# A nanobody on the helical face of a GYD domain

The nanobody covered a helical surface of a GYD domain-containing protein from Planctomycetota, where acidic and basic side chains bordered a patch of alanine, phenylalanine and leucine.

Target sequence: MVRYLVLLKFTDQGIRNVADSIDRATAFRKAARDKGAEVEAHFWTLGAYDGVFILRAPDEATAAGLVLGLGHTASVSTNMLRAFDEAEFEEVLGHAT

Starting nanobody: QVQLQESGGGLVQPGGSLRLSCAASGTSFIYYGMGWYRQAPGKERELVASIYGDGDINYAESVEGRFTISRDNVKNTLYLQMNSLKPEDTAMYYCRDLFSGSWGQGTQVTVSS

In silico complex, binder last:
Amino acid sequence: MVRYLVLLKFTDQGIRNVADSIDRATAFRKAARDKGAEVEAHFWTLGAYDGVFILRAPDEATAAGLVLGLGHTASVSTNMLRAFDEAEFEEVLGHAT
Amino acid sequence: QVQLQESGGGLVQPGGSLRLSCAASGTSFIYYGMGWYRQAPGKERELVASIYGDGDINYAESVEGRFTISRDNVKNTLYLQMNSLKPEDTAMYYCRDLFSGSWGQGTQVTVSS
Repeated sequence: MVRYLVLLKFTDQGIRNVADSIDRATAFRKAARDKGAEVEAHFWTLGAYDGVFILRAPDEATAAGLVLGLGHTASVSTNMLRAFDEAEFEEVLGHAT
Repeated sequence: QVQLQESGGGLVQPGGSLRLSCAASGTSFIYYGMGWYRQAPGKERELVASIYGDGDINYAESVEGRFTISRDNVKNTLYLQMNSLKPEDTAMYYCRDLFSGSWGQGTQVTVSS
């Protein structure tokens, strides 16, 4: 399982149709579950970004495919961050030495 | 963008049946989530039924047991089977792609004695 933090900004189309945002998120979360992934948390945010969600997926291709589908709606731009928890990051540190 | 076209509306007597279809064209994520909505004159547009990629189906209380939503992902088509129609079901019926936010143009259903 791999985890991503996905940062979102509304496009011009996305903000003009912002009333669609909750339904889109519901459809995305259910599509993710059908593919063996899970949206662990999702917030709409104010500031530099308009939203963030945490995606846990069986592999990188599954995560990338789901996020590409979201971008294809032209409603949000996405910035994927590969996330490591403490145990995973300990393994990463092992490669730095 | 997905384009949606409804069909199958018409005039029917109370107690009758109709089957609505919604054909999706273009790049479509129809398996993510689709819904049927209706709008009667002077009323707000309301959700009638929805179907999601995980198979979750929801119905408005007023149509439960009488209407059935289904989809054919090969044909990119959404259906609404409407049985036991009542005059209060008279409305313009719209399909909607819940993921993209796209709406169809609507098909009129009129139930009159």

Numbering is sequential along each chain and follows no antibody scheme. All structures and binding effects were computed, not measured, and may be mistaken. Each mutant was made from the running best, initially the starting design, and its swaps were kept only if it ranked higher.

## 1. D56N

Asp56, in the binder's CDR2, formed a salt bridge with target Lys30. With asparagine there, predicted affinity fell sharply, and no reliable pose emerged. The amide preserved size but removed charge, suggesting that the pairing with the lysine mattered.

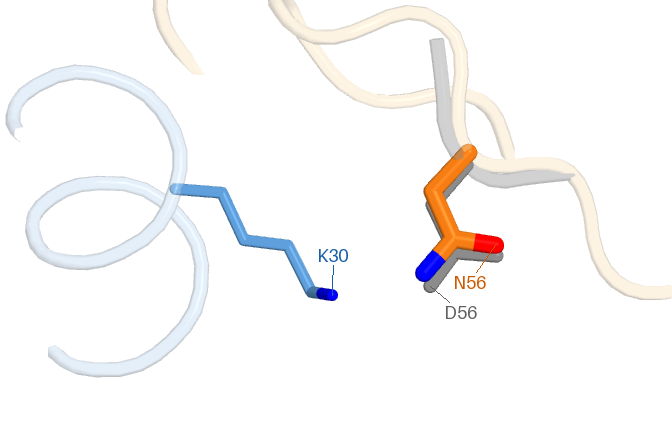
D56N overlaid on the earlier pose near target Lys30, with the old side chain gray, the new one orange and the target blue. Throughout, dashed lines are the polar contacts of just the one model drawn; a bond that most other predictions lack is treated as absent in the text.

## 2. D54I

Binder Asp54 lay against target Lys30 and paired with the charges of both Lys30 and Arg33. The isoleucine mutant ranked far lower and could not be placed with confidence. A branched hydrocarbon was probably a poor partner for this basic patch.

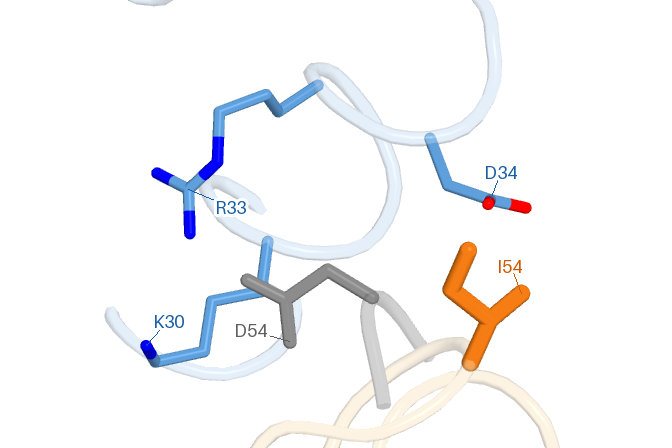
D54I on the earlier pose, beside target Lys30, Arg33 and Asp34.

## 3. G33V/G53N

Two binder glycines changed together: Gly33 in CDR1, which grazed target Ala27, and Gly53 in CDR2, which grazed Asp34. The modelled interface deteriorated badly, leaving no dependable pose. Either side chain might have crowded the helix or strained its own loop.

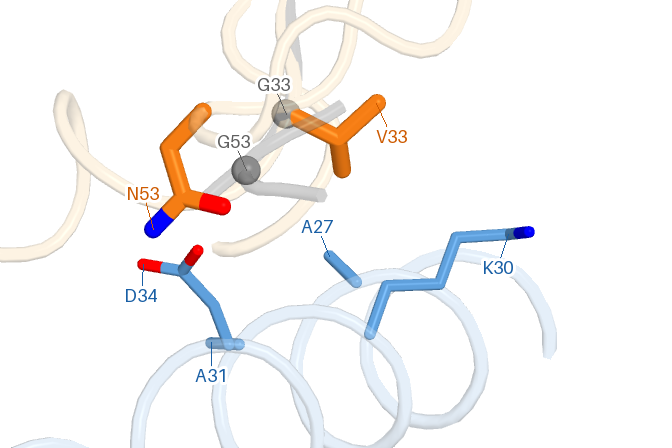
G33V/G53N on the earlier pose, with target Ala27, Lys30, Ala31 and Asp34.

## 4. G53Y

Here binder Gly53, at the edge of target Asp34, was swapped alone. Predicted affinity fell steeply, and the binder's placement became uncertain. An aromatic ring may have needed more room than the gap between loop and helix offered.

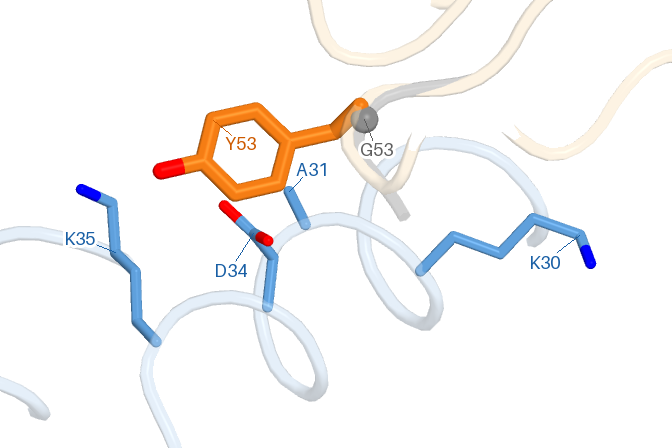
G53Y on the earlier pose, among target Lys30, Ala31, Asp34 and Lys35.

## 5. Y32H

Tyr32 in CDR1 rested on target Ala31. Histidine ranked far lower, with no convincing pose. Its smaller, more polar ring was perhaps a poorer cover for the alanine's methyl group.

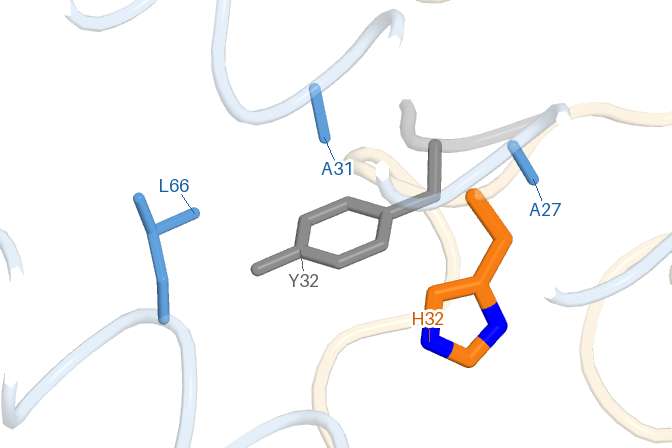
Y32H on the earlier pose, near target Ala27, Ala31 and Leu66.

## 6. G53E/S100T

Binder Gly53 skimmed target Asp34, while Ser100 in CDR3 hydrogen-bonded through its backbone to target Arg24. With both swapped, the modelled interface deteriorated severely and lacked a trustworthy pose. Glutamate could have repelled Asp34, or threonine's branch could have disturbed CDR3; the effects were not separable.

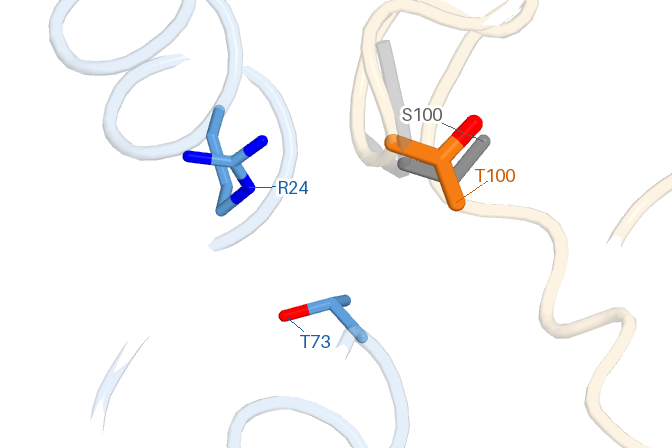
S100T on the earlier pose, with target Arg24 and Thr73.

## 7. F29L/R96K

Phe29 in CDR1 leaned on target Gly69 and His72, and Arg96 in CDR3 formed salt bridges with target Asp20 and Asp23. Predicted affinity rose, and this mutant became the running best.

Leu29 only brushed His72, and Lys96 kept just the Asp20 bridge. However, binder Tyr31 gained packing against target Ala31 and Asp34, plus a hydrogen bond to Asp34. CDR1 may have settled closer to that helix, though neither swap could be credited alone.

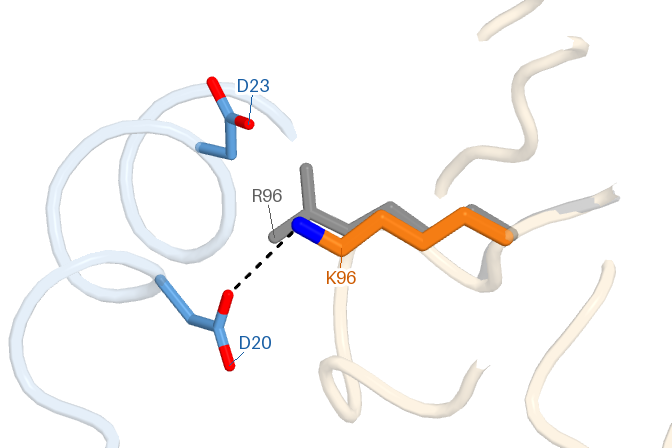
R96K beside target Asp20 and Asp23.

## 8. D54S

Binder Asp54 still lay against target Lys30, but its salt bridge was now to Arg33 only. Serine ranked far lower and gave no reliable pose. Since small polar and larger nonpolar replacements had fared alike, the missing carboxylate was the likeliest cause.

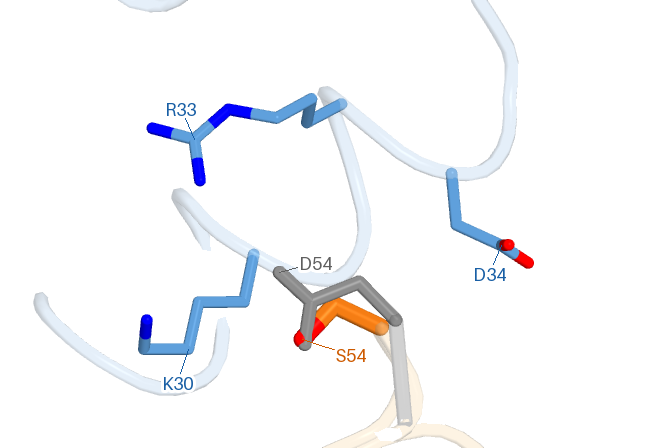
D54S on the earlier pose, near target Lys30, Arg33 and Asp34.

## 9. T27S/Y32L

In CDR1, Thr27 touched target His72 and Tyr32 covered target Ala31. The modelled interface deteriorated with this pair of swaps.

Ser27 made no lasting contact, while Leu32 still reached Ala31. Binder Leu98 picked up target Asp23, but binder Tyr31 lost its recently gained packing and hydrogen bond. That loss plausibly explained the decline, and either swap could have caused it.

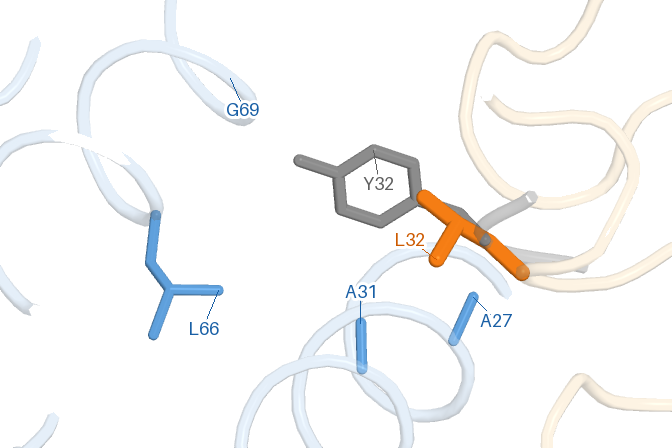
Y32L with target Ala27, Ala31, Leu66 and Gly69.

## 10. F99Q

Phe99 in CDR3 sat in a pocket formed by target Arg24, Ala27, Phe28, Gly69, Leu70 and Thr73, its backbone hydrogen-bonded to Arg24. Predicted affinity fell heavily with glutamine, and the pose became doubtful. A flexible amide presumably suited this largely nonpolar pocket poorly.

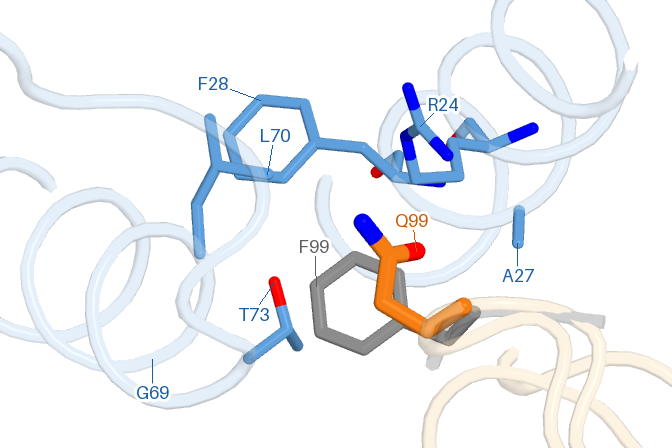
F99Q among target Arg24, Ala27, Phe28, Gly69, Leu70 and Thr73.

## 11. F99I

Isoleucine next replaced the same binder ring in its pocket. The mutant ranked lower, though less drastically than glutamine had.

Ile99 kept the backbone hydrogen bond and all the packing except that with target Gly69. Binder Tyr32 gained contact with target Phe28 and a hydrogen bond to the Leu66 backbone, and binder Ser100 reached target Thr73. Binder Leu98, however, lost its main-chain hydrogen bond to Arg24. Hydrophobicity apparently preserved the pose without reproducing the ring's fit.

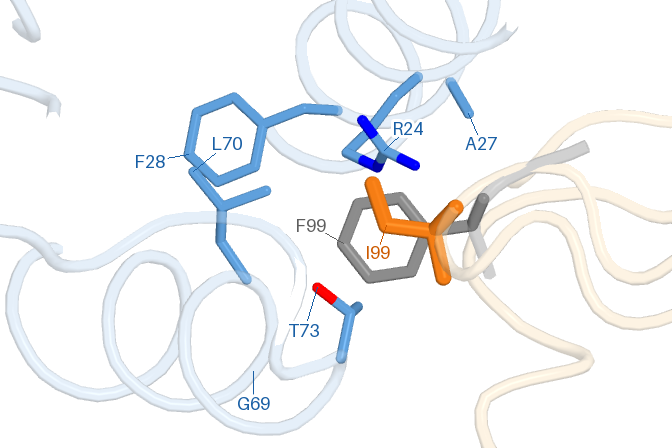
F99I among target Arg24, Ala27, Phe28, Gly69, Leu70 and Thr73.

## 12. G101F

Gly101 in CDR3 made only glancing contact with target Asp20 and Arg24. With phenylalanine, the modelled interface deteriorated greatly and no pose was credible. The loop may have depended on glycine's small size or backbone freedom.

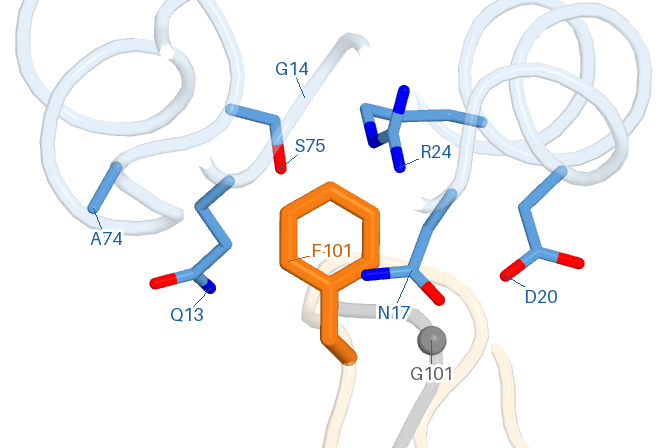
G101F with nearby target residues, including Asn17, Asp20 and Arg24.

## 13. Y32T

Threonine replaced binder Tyr32 over target Ala31. This mutant ranked far lower, its placement unresolved. Together with the histidine and leucine mutants, it suggested a need for a sizeable hydrophobic surface here.

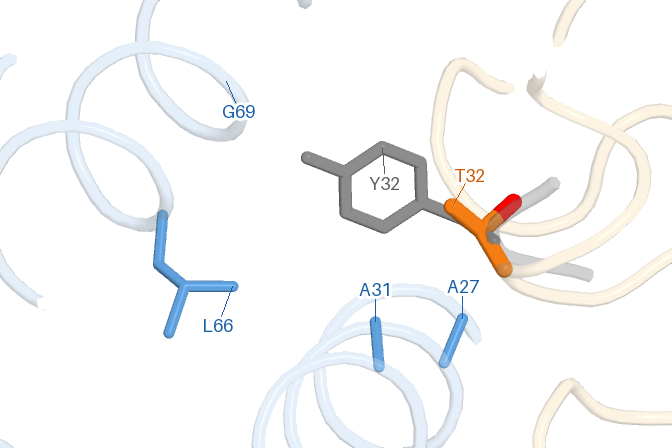
Y32T near target Ala27, Ala31, Leu66 and Gly69.

## 14. G53A

Binder Gly53, still scarcely reaching target Asp34, received a methyl group. The modelled interface improved, and the swap joined F29L/R96K in the running best.

Ala53 nestled against target Ala31, although binder Ser100 lost its backbone hydrogen bond to target Arg24. The methyl probably filled a space too small for tyrosine, and perhaps for asparagine and glutamate too.

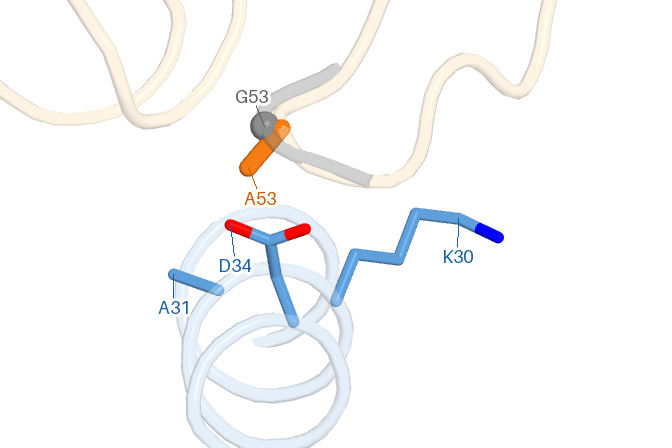
G53A beside target Lys30, Ala31 and Asp34.

## 15. F99Q

With Ala53 in place, glutamine again replaced binder Phe99, whose pocket contacts were unchanged. Predicted affinity fell a long way. This time a pose emerged: Gln99 kept the backbone hydrogen bond to target Arg24 but packed only against Thr73, pointing to lost nonpolar contact as the cost.

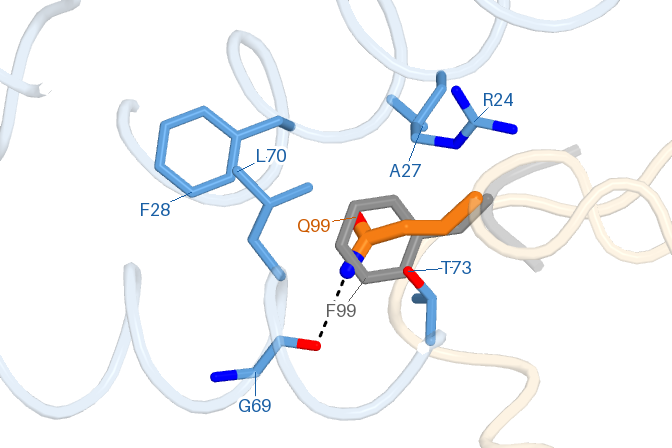
F99Q with target Arg24, Ala27, Phe28, Gly69, Leu70 and Thr73.

## 16. Y32H

Binder Tyr32, now sharing target Ala31 with the new methyl, was again swapped for histidine. The mutant ranked far lower and had no well-defined pose. The extra CDR2 packing apparently could not stand in for tyrosine.

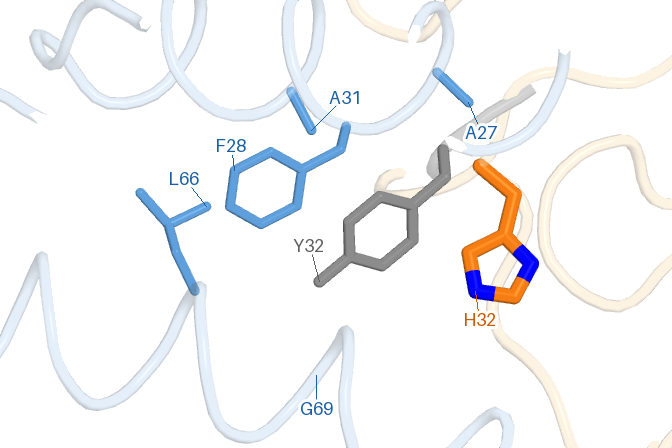
Y32H on the earlier pose, with target residues including Phe28, Ala31 and Leu66.

## 17. G101Y

Tyrosine took the place of binder Gly101, on the fringe of target Asp20 and Arg24. The modelled interface deteriorated sharply, leaving the pose uncertain. As with phenylalanine, crowding or loop strain seemed likely.

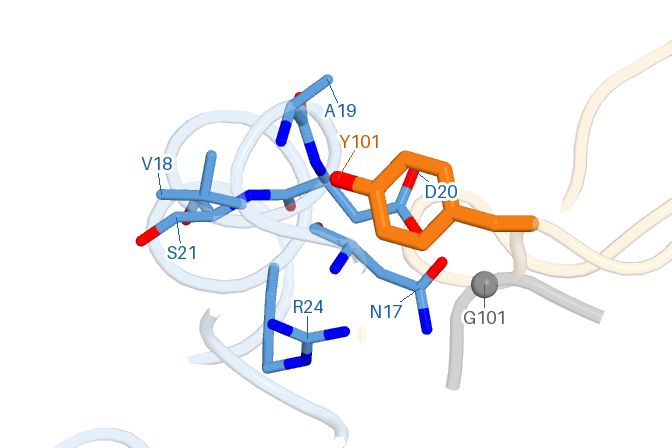
G101Y on the earlier pose, with target residues including Asp20, Ser21 and Arg24.

## 18. G101K

Swapping binder Gly101 for lysine introduced a positive charge near target Asp20 and Arg24. Predicted affinity fell far below that of the running best, with no secure pose. A flexible, charged chain thus fared like the rings, strengthening the inference that glycine itself mattered.

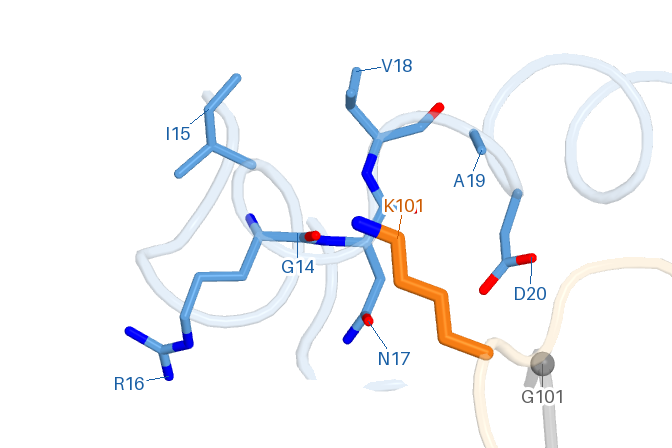
G101K on the earlier pose, beside target Gly14 through Asp20.

## 19. L29D

By now Leu29 in CDR1 had no consistent contact with the target. The aspartate mutant ranked higher and became the running best. Asp29 had no steady partner either, so direct contacts did not explain the gain; a charged group may simply have suited an exposed position.

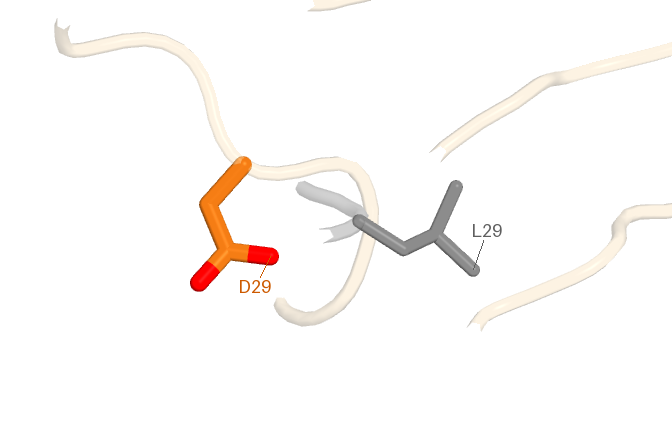
L29D with the old binder overlaid on the new pose and no target residue close enough to draw.

## What this target wants from a binder

The best design carried F29D/G53A/R96K. It ranked far higher than the start, and its interface was predicted with confidence.

Final nanobody: QVQLQESGGGLVQPGGSLRLSCAASGTSDIYYGMGWYRQAPGKERELVASIYADGDINYAESVEGRFTISRDNVKNTLYLQMNSLKPEDTAMYYCKDLFSGSWGQGTQVTVSS

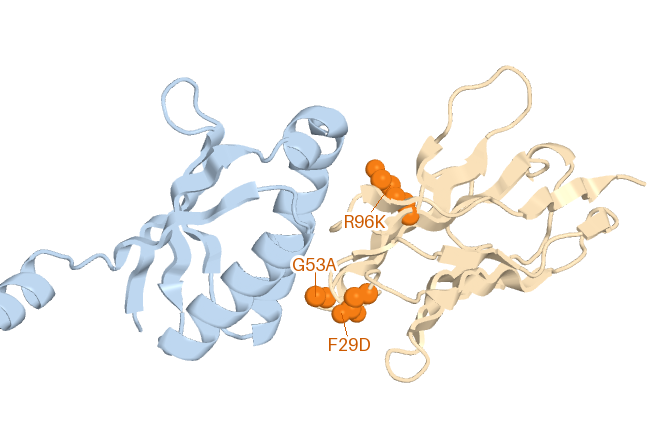
The final complex, with the target pale blue, the binder pale orange and the F29D/G53A/R96K side chains as orange spheres.

The predictions favored an aromatic anchor, binder Phe99, in the pocket around target Phe28 and Leu70, with the backbone of binder residues 98 to 100 hydrogen-bonded to target Arg24. Binder Tyr31, Tyr32 and a small Ala53 clustered on target Ala31. Binder Tyr52 covered target Thr26, Ala27 and Lys30, although neither it nor Tyr31 was varied.

Around that core, they favored acids at binder positions 54 and 56 beside target Lys30, though only Asp56 retained a salt bridge at the end. Binder Lys96 paired with target Asp20, while position 29 needed no hydrophobic contact. They disfavored neutralizing either CDR2 acid, shrinking Tyr32, putting a polar or branched aliphatic side chain at 99, and adding large side chains at 53 or 101.